Client: The target is the bacterial DNA replication protein DnaC: MQDTATCSICQGTGFVKTEDNKVRLCECRFKKRDVNRELNIPKRYWNANLDTYHPKNVSQNRALLTIRVFVHNFNPEEGKGLTFVGSPGVGKTHLAVATLKAIYEKKGIRGYFFDTKDLIFRLKHLMDEGKDTKFLKTVLNSPVLVLDDLGSERLSDWQRELISYIITYRYNNLKSTIITTNYSLQREEESSVRISADLASRLGENVVSKIYEMNELLVIKGSDLRKSKKLSTPS

The starting design is an 81-residue minibinder: GPRSPDEQIKEKEDRAARIIAQALDEGWAILRRARSAREFERALSRAQRRFRRELRREGLGNALYLFDDLMDSFRRKQRRR

Folding the sequences together gives this model.
């Protein structure tokens, strides 16, 4: 276990005074190059950040701009979050990870990333062993929680109850939750009503209502690359 | 002309940075002058409540998380003395 290391620059405070009677965050907060591990980011997304996301269309560029404003205005006491909706492979998880990292790097606020099914499995396992208290407190009380791949497949009744408990607790206590979920956008119908109804069939009406109240919905459309590759491959 | 959203954000960040700088100085002063752990904790908690009120009053609630971490860093320093 490593203490907050005694840094010779900030002397363990995590802040450095500047000449204009202000502070900046000390680099020792990030020196371990362990940001990915501290935020529980899966290895596939260790290189994800806002600067490595290359938008290929208007929806992706709008999402990136919305994220930058969200991060700049982020207040851990307001309980506001983002829900990324779109087909697999359009960059939802990349953007969610990038948002989580940016909040940490710009504001010093630690959140956590979880694949939703992995989270449910880990909590159930720890609860069965009577060892869940610390982990559950982290999930419930962290200022930012990413729930990746929420509602993409139907949940069993107990899984739905656990997710409902987590989301309801965070909603009631103004904790920010970032959500990614798959939804097919291959048709021109992008009705928020249809997206809401699909999520409600998987998660329950009350949970979806809370998500919509606390989160801005960002619809991320797929790249035209598959169609463009077919047309633009001259050889 | 009117301030842009980016300039408004920077103004808030600068105000928070100045308030946290004051808290940093006061935390060091409390650590140096307190003669017991009880005296230290009483003084630090009083300062912490004052700075939290100031941050909230200024609309800087987004800085509270880092501010509380700063106060806890001084508690860790006291315990190691």

Where do they meet?

Consultant: The binder's first and third helices cover the target's Q11 and T13 loop and strand residues F15, K17, K22, V23 and L25. Binder D14, D25 and D69 form salt bridges with target K22, K17 and R29, respectively. All structures and binding effects here come from computed predictions, and none is measured. Each candidate edits the best binder so far, the parent.

Client: Is there any binding penalty from E13I+A17L?

Consultant: Yes, a predicted penalty, and the candidate cannot be placed reliably on the target. In the parent, binder E13 has no lasting partner, while A17 lies against target K22 and shares a backbone hydrogen bond with target V23. Leucine may crowd that close approach, but either edit could be responsible.

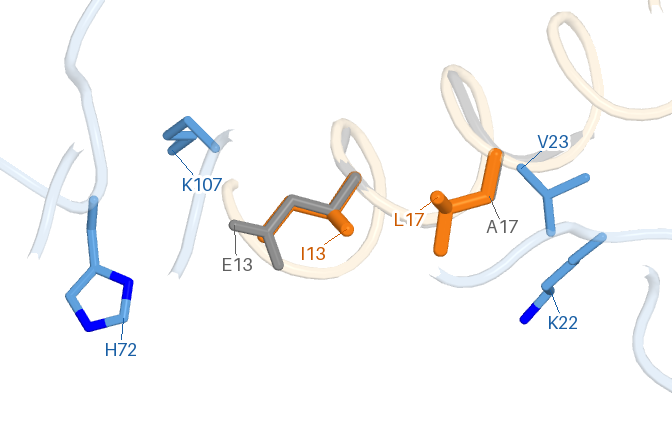
A17L and E13I, laid onto the parent's pose near target K22, V23, H72 and K107, with old side chains gray, new ones orange and target residues blue. The close-ups each come from a single predicted structure, whose polar contacts are dashed; the text counts only contacts that most of the models share.

Client: Is the A21E+L66N candidate a stronger binder?

Consultant: No, it is predicted to be weaker, and its pose is uncertain. In the parent, binder A21 rests against target K22, and binder L66 against target L25 and G108. Polar replacements may fit these nonpolar contacts poorly, though their effects cannot be separated.

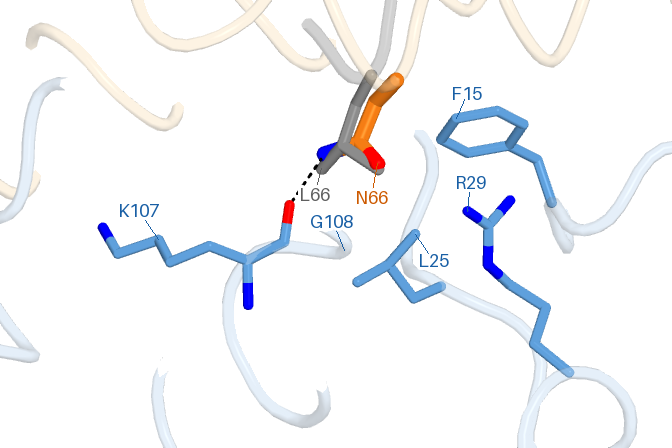
L66N beside target F15, L25, R29, K107 and G108.

Client: How should K77L rank against the parent?

Consultant: Above it in predicted binding, so it becomes the parent. The lysine, in the third helix, hydrogen-bonds to the backbone of target Q11, whereas leucine only grazes target Q11 and T13. Binder L66 now reaches target F15, and binder S73 meets target T13. Removing the long, charged side chain may let the helix settle better.

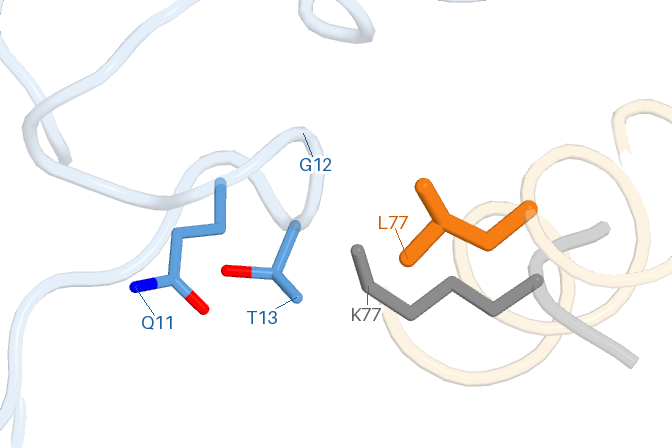
K77L beside target Q11, G12 and T13.

Client: Tell me whether N62G leaves binding better or worse.

Consultant: Better, by the prediction, and the edit is carried forward. Binder N62, also in the third helix, leans on target N75, while glycine just skims the target's N75, P76 and E77 loop. Binder I9 gains contact with target N73. Perhaps the binder seats more easily without a side chain facing this loop.

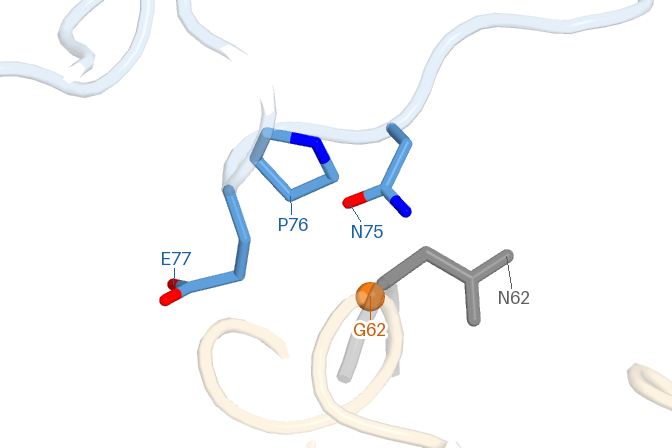
N62G beside target N75, P76 and E77.

Client: Is it correct that L24A+L64K outperforms the parent?

Consultant: Incorrect; it is predicted to underperform badly, with no dependable pose. In the parent, binder L24 covers target T13, while binder L64 hardly reaches target E77. Shrinking the better-engaged leucine is a plausible cause, but the new lysine could also contribute.

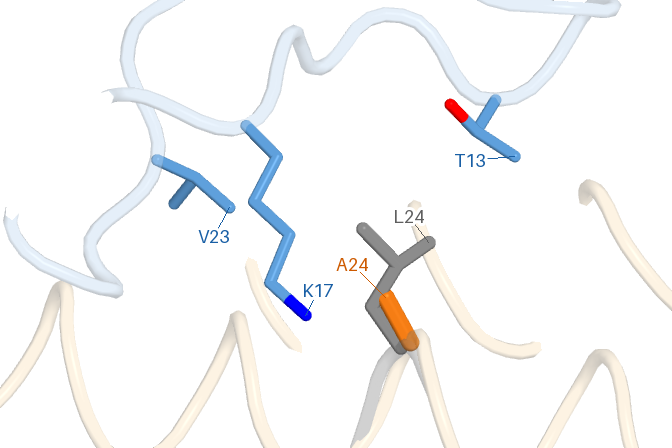
L24A beside target T13, K17 and V23.

Client: Does R18E push affinity up or down, in your opinion?

Consultant: Neither, the prediction suggests, so the parent stays. Binder R18, in the first helix, holds a positive charge near target K22. Glutamate removes that pairing of like charges and keeps the contact, yet gains no salt bridge, which may explain the indifference.

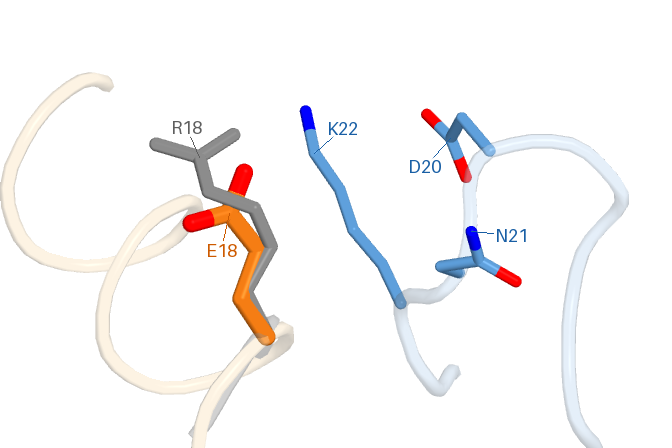
R18E beside target D20, N21 and K22.

Client: Does E13D+A17R carry a binding penalty?

Consultant: Yes, a large predicted one. In this parent, binder E13 forms a salt bridge with target K107, which the shorter aspartate loses. Binder R17 keeps alanine's backbone hydrogen bond to target V23 and adds another, but brings positive charge close to target K22. Both lost attraction and new repulsion could matter.

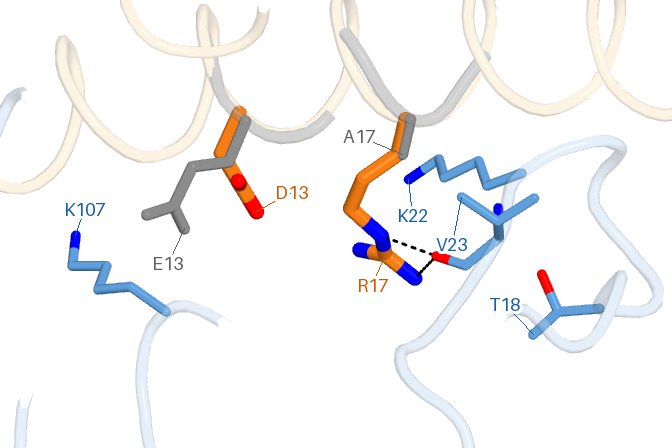
A17R and E13D beside target T18, K22, V23 and K107.

Client: Is the E13F candidate a stronger binder?

Consultant: No, it is modelled as much weaker. Phenylalanine only brushes target K107, where glutamate makes a salt bridge, and binder L66 loses contact with target L25. This single edit shows that position 13 matters, probably because a long acidic side chain suits the lysine-bearing target helix opposite.

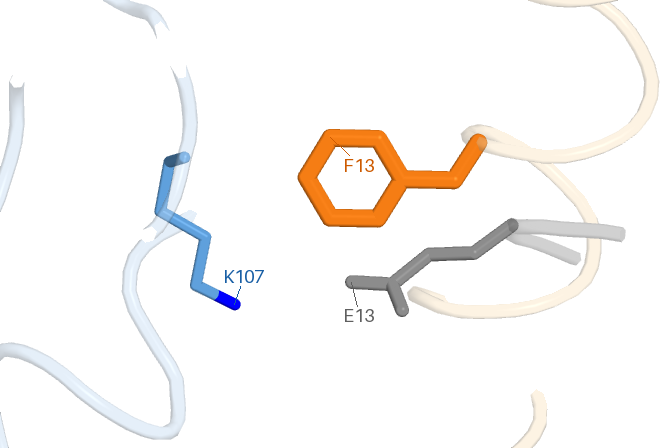
E13F beside target K107.

Client: Where does R80H rank against the parent?

Consultant: Level with it in predicted binding, so it is not adopted. Binder R80, at the end of the third helix, hydrogen-bonds to target T6, while histidine finds no stable partner. Binder K10 also comes near the like-charged target K22. The peripheral hydrogen bond seems to be worth little.

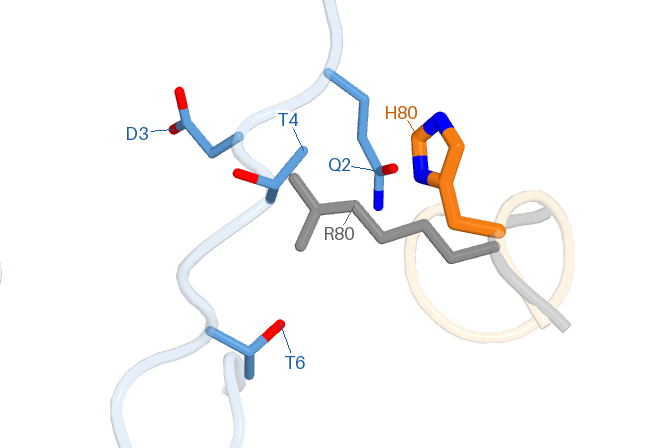
R80H beside target Q2, D3, T4 and T6.

Client: Does K12D leave binding better or worse?

Consultant: Better, as computed, making this the new parent. Binder K12 has no consistent contact, but aspartate nestles against target H72 and hydrogen-bonds to it. The first helix trades partners: binder P5 meets target L65, and binder I9 leaves target N73 for R68 and V69. Binder D6 loses its hydrogen bond to target H72, and binder E13 its bridge to target K107. The new seating apparently outweighs those losses.

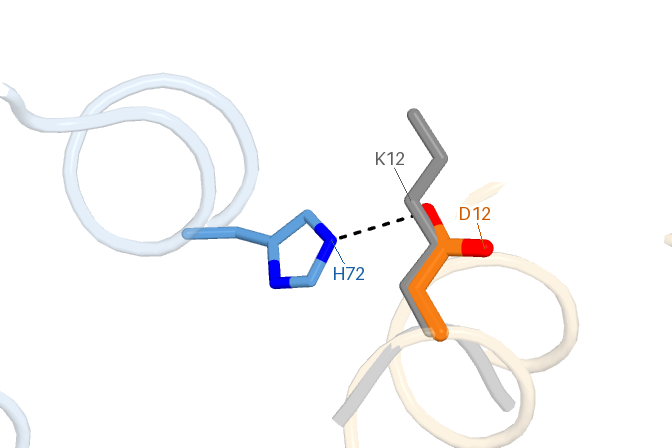
K12D beside target H72, with the old binder laid onto the new pose.

Client: Would it be correct to say D6L+R18E outperforms the parent?

Consultant: Correct; it is predicted to bind better, and both edits are kept. Binder position 6 exchanges a salt bridge with target R68 for nonpolar contact with target L65 and R68, whose long side chain offers a hydrocarbon surface. Binder E18 again removes the like charge near target K22. Since R18E alone is neutral on an earlier parent, D6L is the likelier contributor, though it is not tested alone.

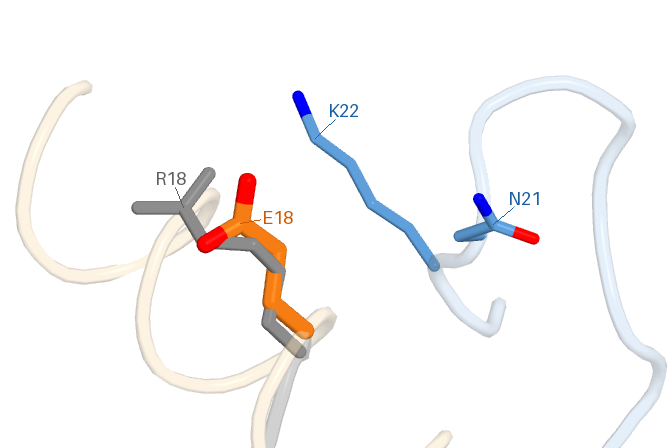
R18E beside target N21 and K22.

Client: What is your view on L77A: affinity up or down?

Consultant: Neither direction in the prediction, and leucine stays. Its faint contact with target Q11 and T13 disappears with alanine at no evident cost. That suggests K77L helps by removing lysine more than by adding leucine.

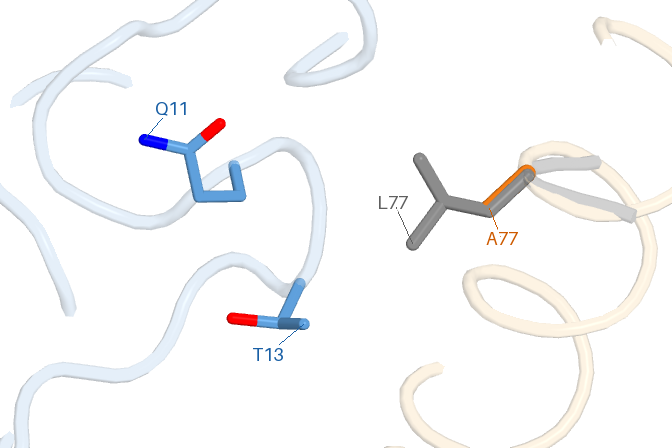
L77A beside target Q11 and T13.

Client: Any binding penalty from F74T?

Consultant: Yes, a penalty is expected. Binder F74, in the third helix, lies against target T13, and the smaller threonine loses that contact. Binder S73 gains a hydrogen bond to the backbone of target T13, but this apparently cannot replace the ring's broad surface.

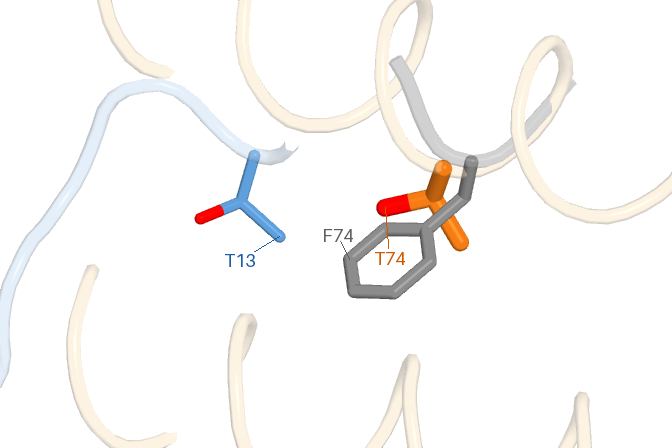
F74T beside target T13.

Client: Does Y65D make a stronger binder?

Consultant: No, a far weaker one in the model. Binder Y65 sits against target P76 and I109, both nonpolar, and aspartate scarcely reaches them. Binder E13 also loses the salt bridge it makes with target K106 in this parent. A short, charged side chain probably leaves this hydrophobic patch poorly covered.

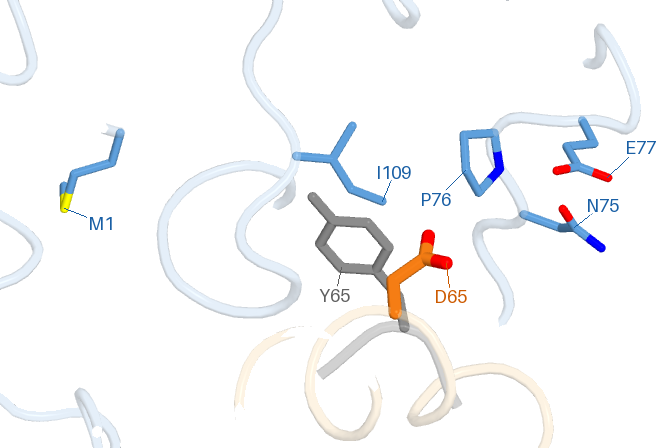
Y65D beside target M1, N75, P76, E77 and I109.

Client: How should E13L+G62Y be ranked against the parent?

Consultant: Far below it in predicted binding. Leucine gives up binder E13's bridge to target K106. Tyrosine touches target P76 but loses binder G62's backbone hydrogen bond to target K107. Binder Y65 gains target P143, while binder L6 parts from target L65 and R68, and binder I9 from target R68. Bulk at 62 may displace the binder, but the lost glutamate could also explain the result.

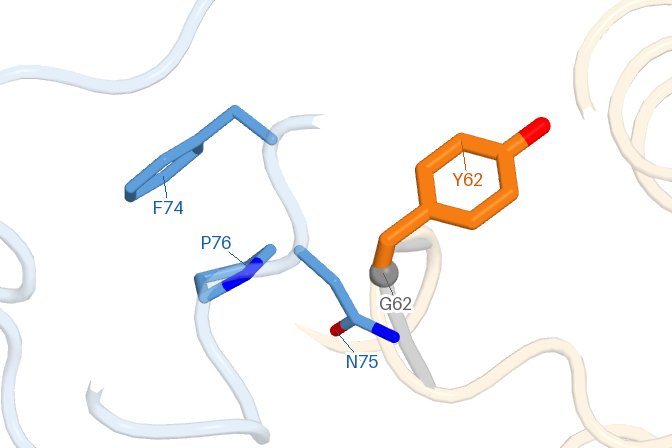
G62Y beside target F74, N75 and P76, with the old binder laid onto the new pose.

Client: Which design is best overall?

Consultant: The one carrying D6L+K12D+R18E+N62G+K77L. It is predicted to bind far better than the starting design, and its interface is modelled with confidence.

Its sequence is: GPRSPLEQIKEDEDRAAEIIAQALDEGWAILRRARSAREFERALSRAQRRFRRELRREGLGGALYLFDDLMDSFRRLQRRR

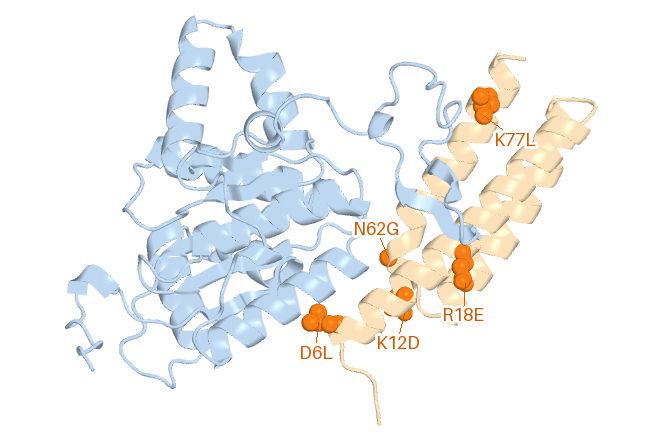
The whole final complex, with the target pale blue, the binder pale orange and side chains that differ from the start as orange spheres.

Client: What does this target want from a binder?

Consultant: The predictions favor nonpolar coverage combined with well-placed acids. The clearest single-edit evidence supports large aromatic side chains at binder 65, against target P76 and I109, and at binder 74, against target T13. It also supports aspartate at binder 12 for target H72, glutamate at binder 13 near target K106 and K107, and glycine at binder 62.

Paired edits suggest, less firmly, leucines at binder 6, 24 and 66, facing target L65, T13 and L25 respectively, and small residues at binder 17 and 21 beside target K22. Binder D14, D25 and D69 retain their salt bridges in the final model, but are untested. Binder 18 and 80 tolerate the replacements tried, and 77 takes leucine or alanine.

The predictions argue against lysine at binder 12 or 77, short polar replacements for the two aromatics, and giving up glutamate at binder 13. Bulk at binder 17 or 62 also looks risky, though it appears only alongside edits at 13.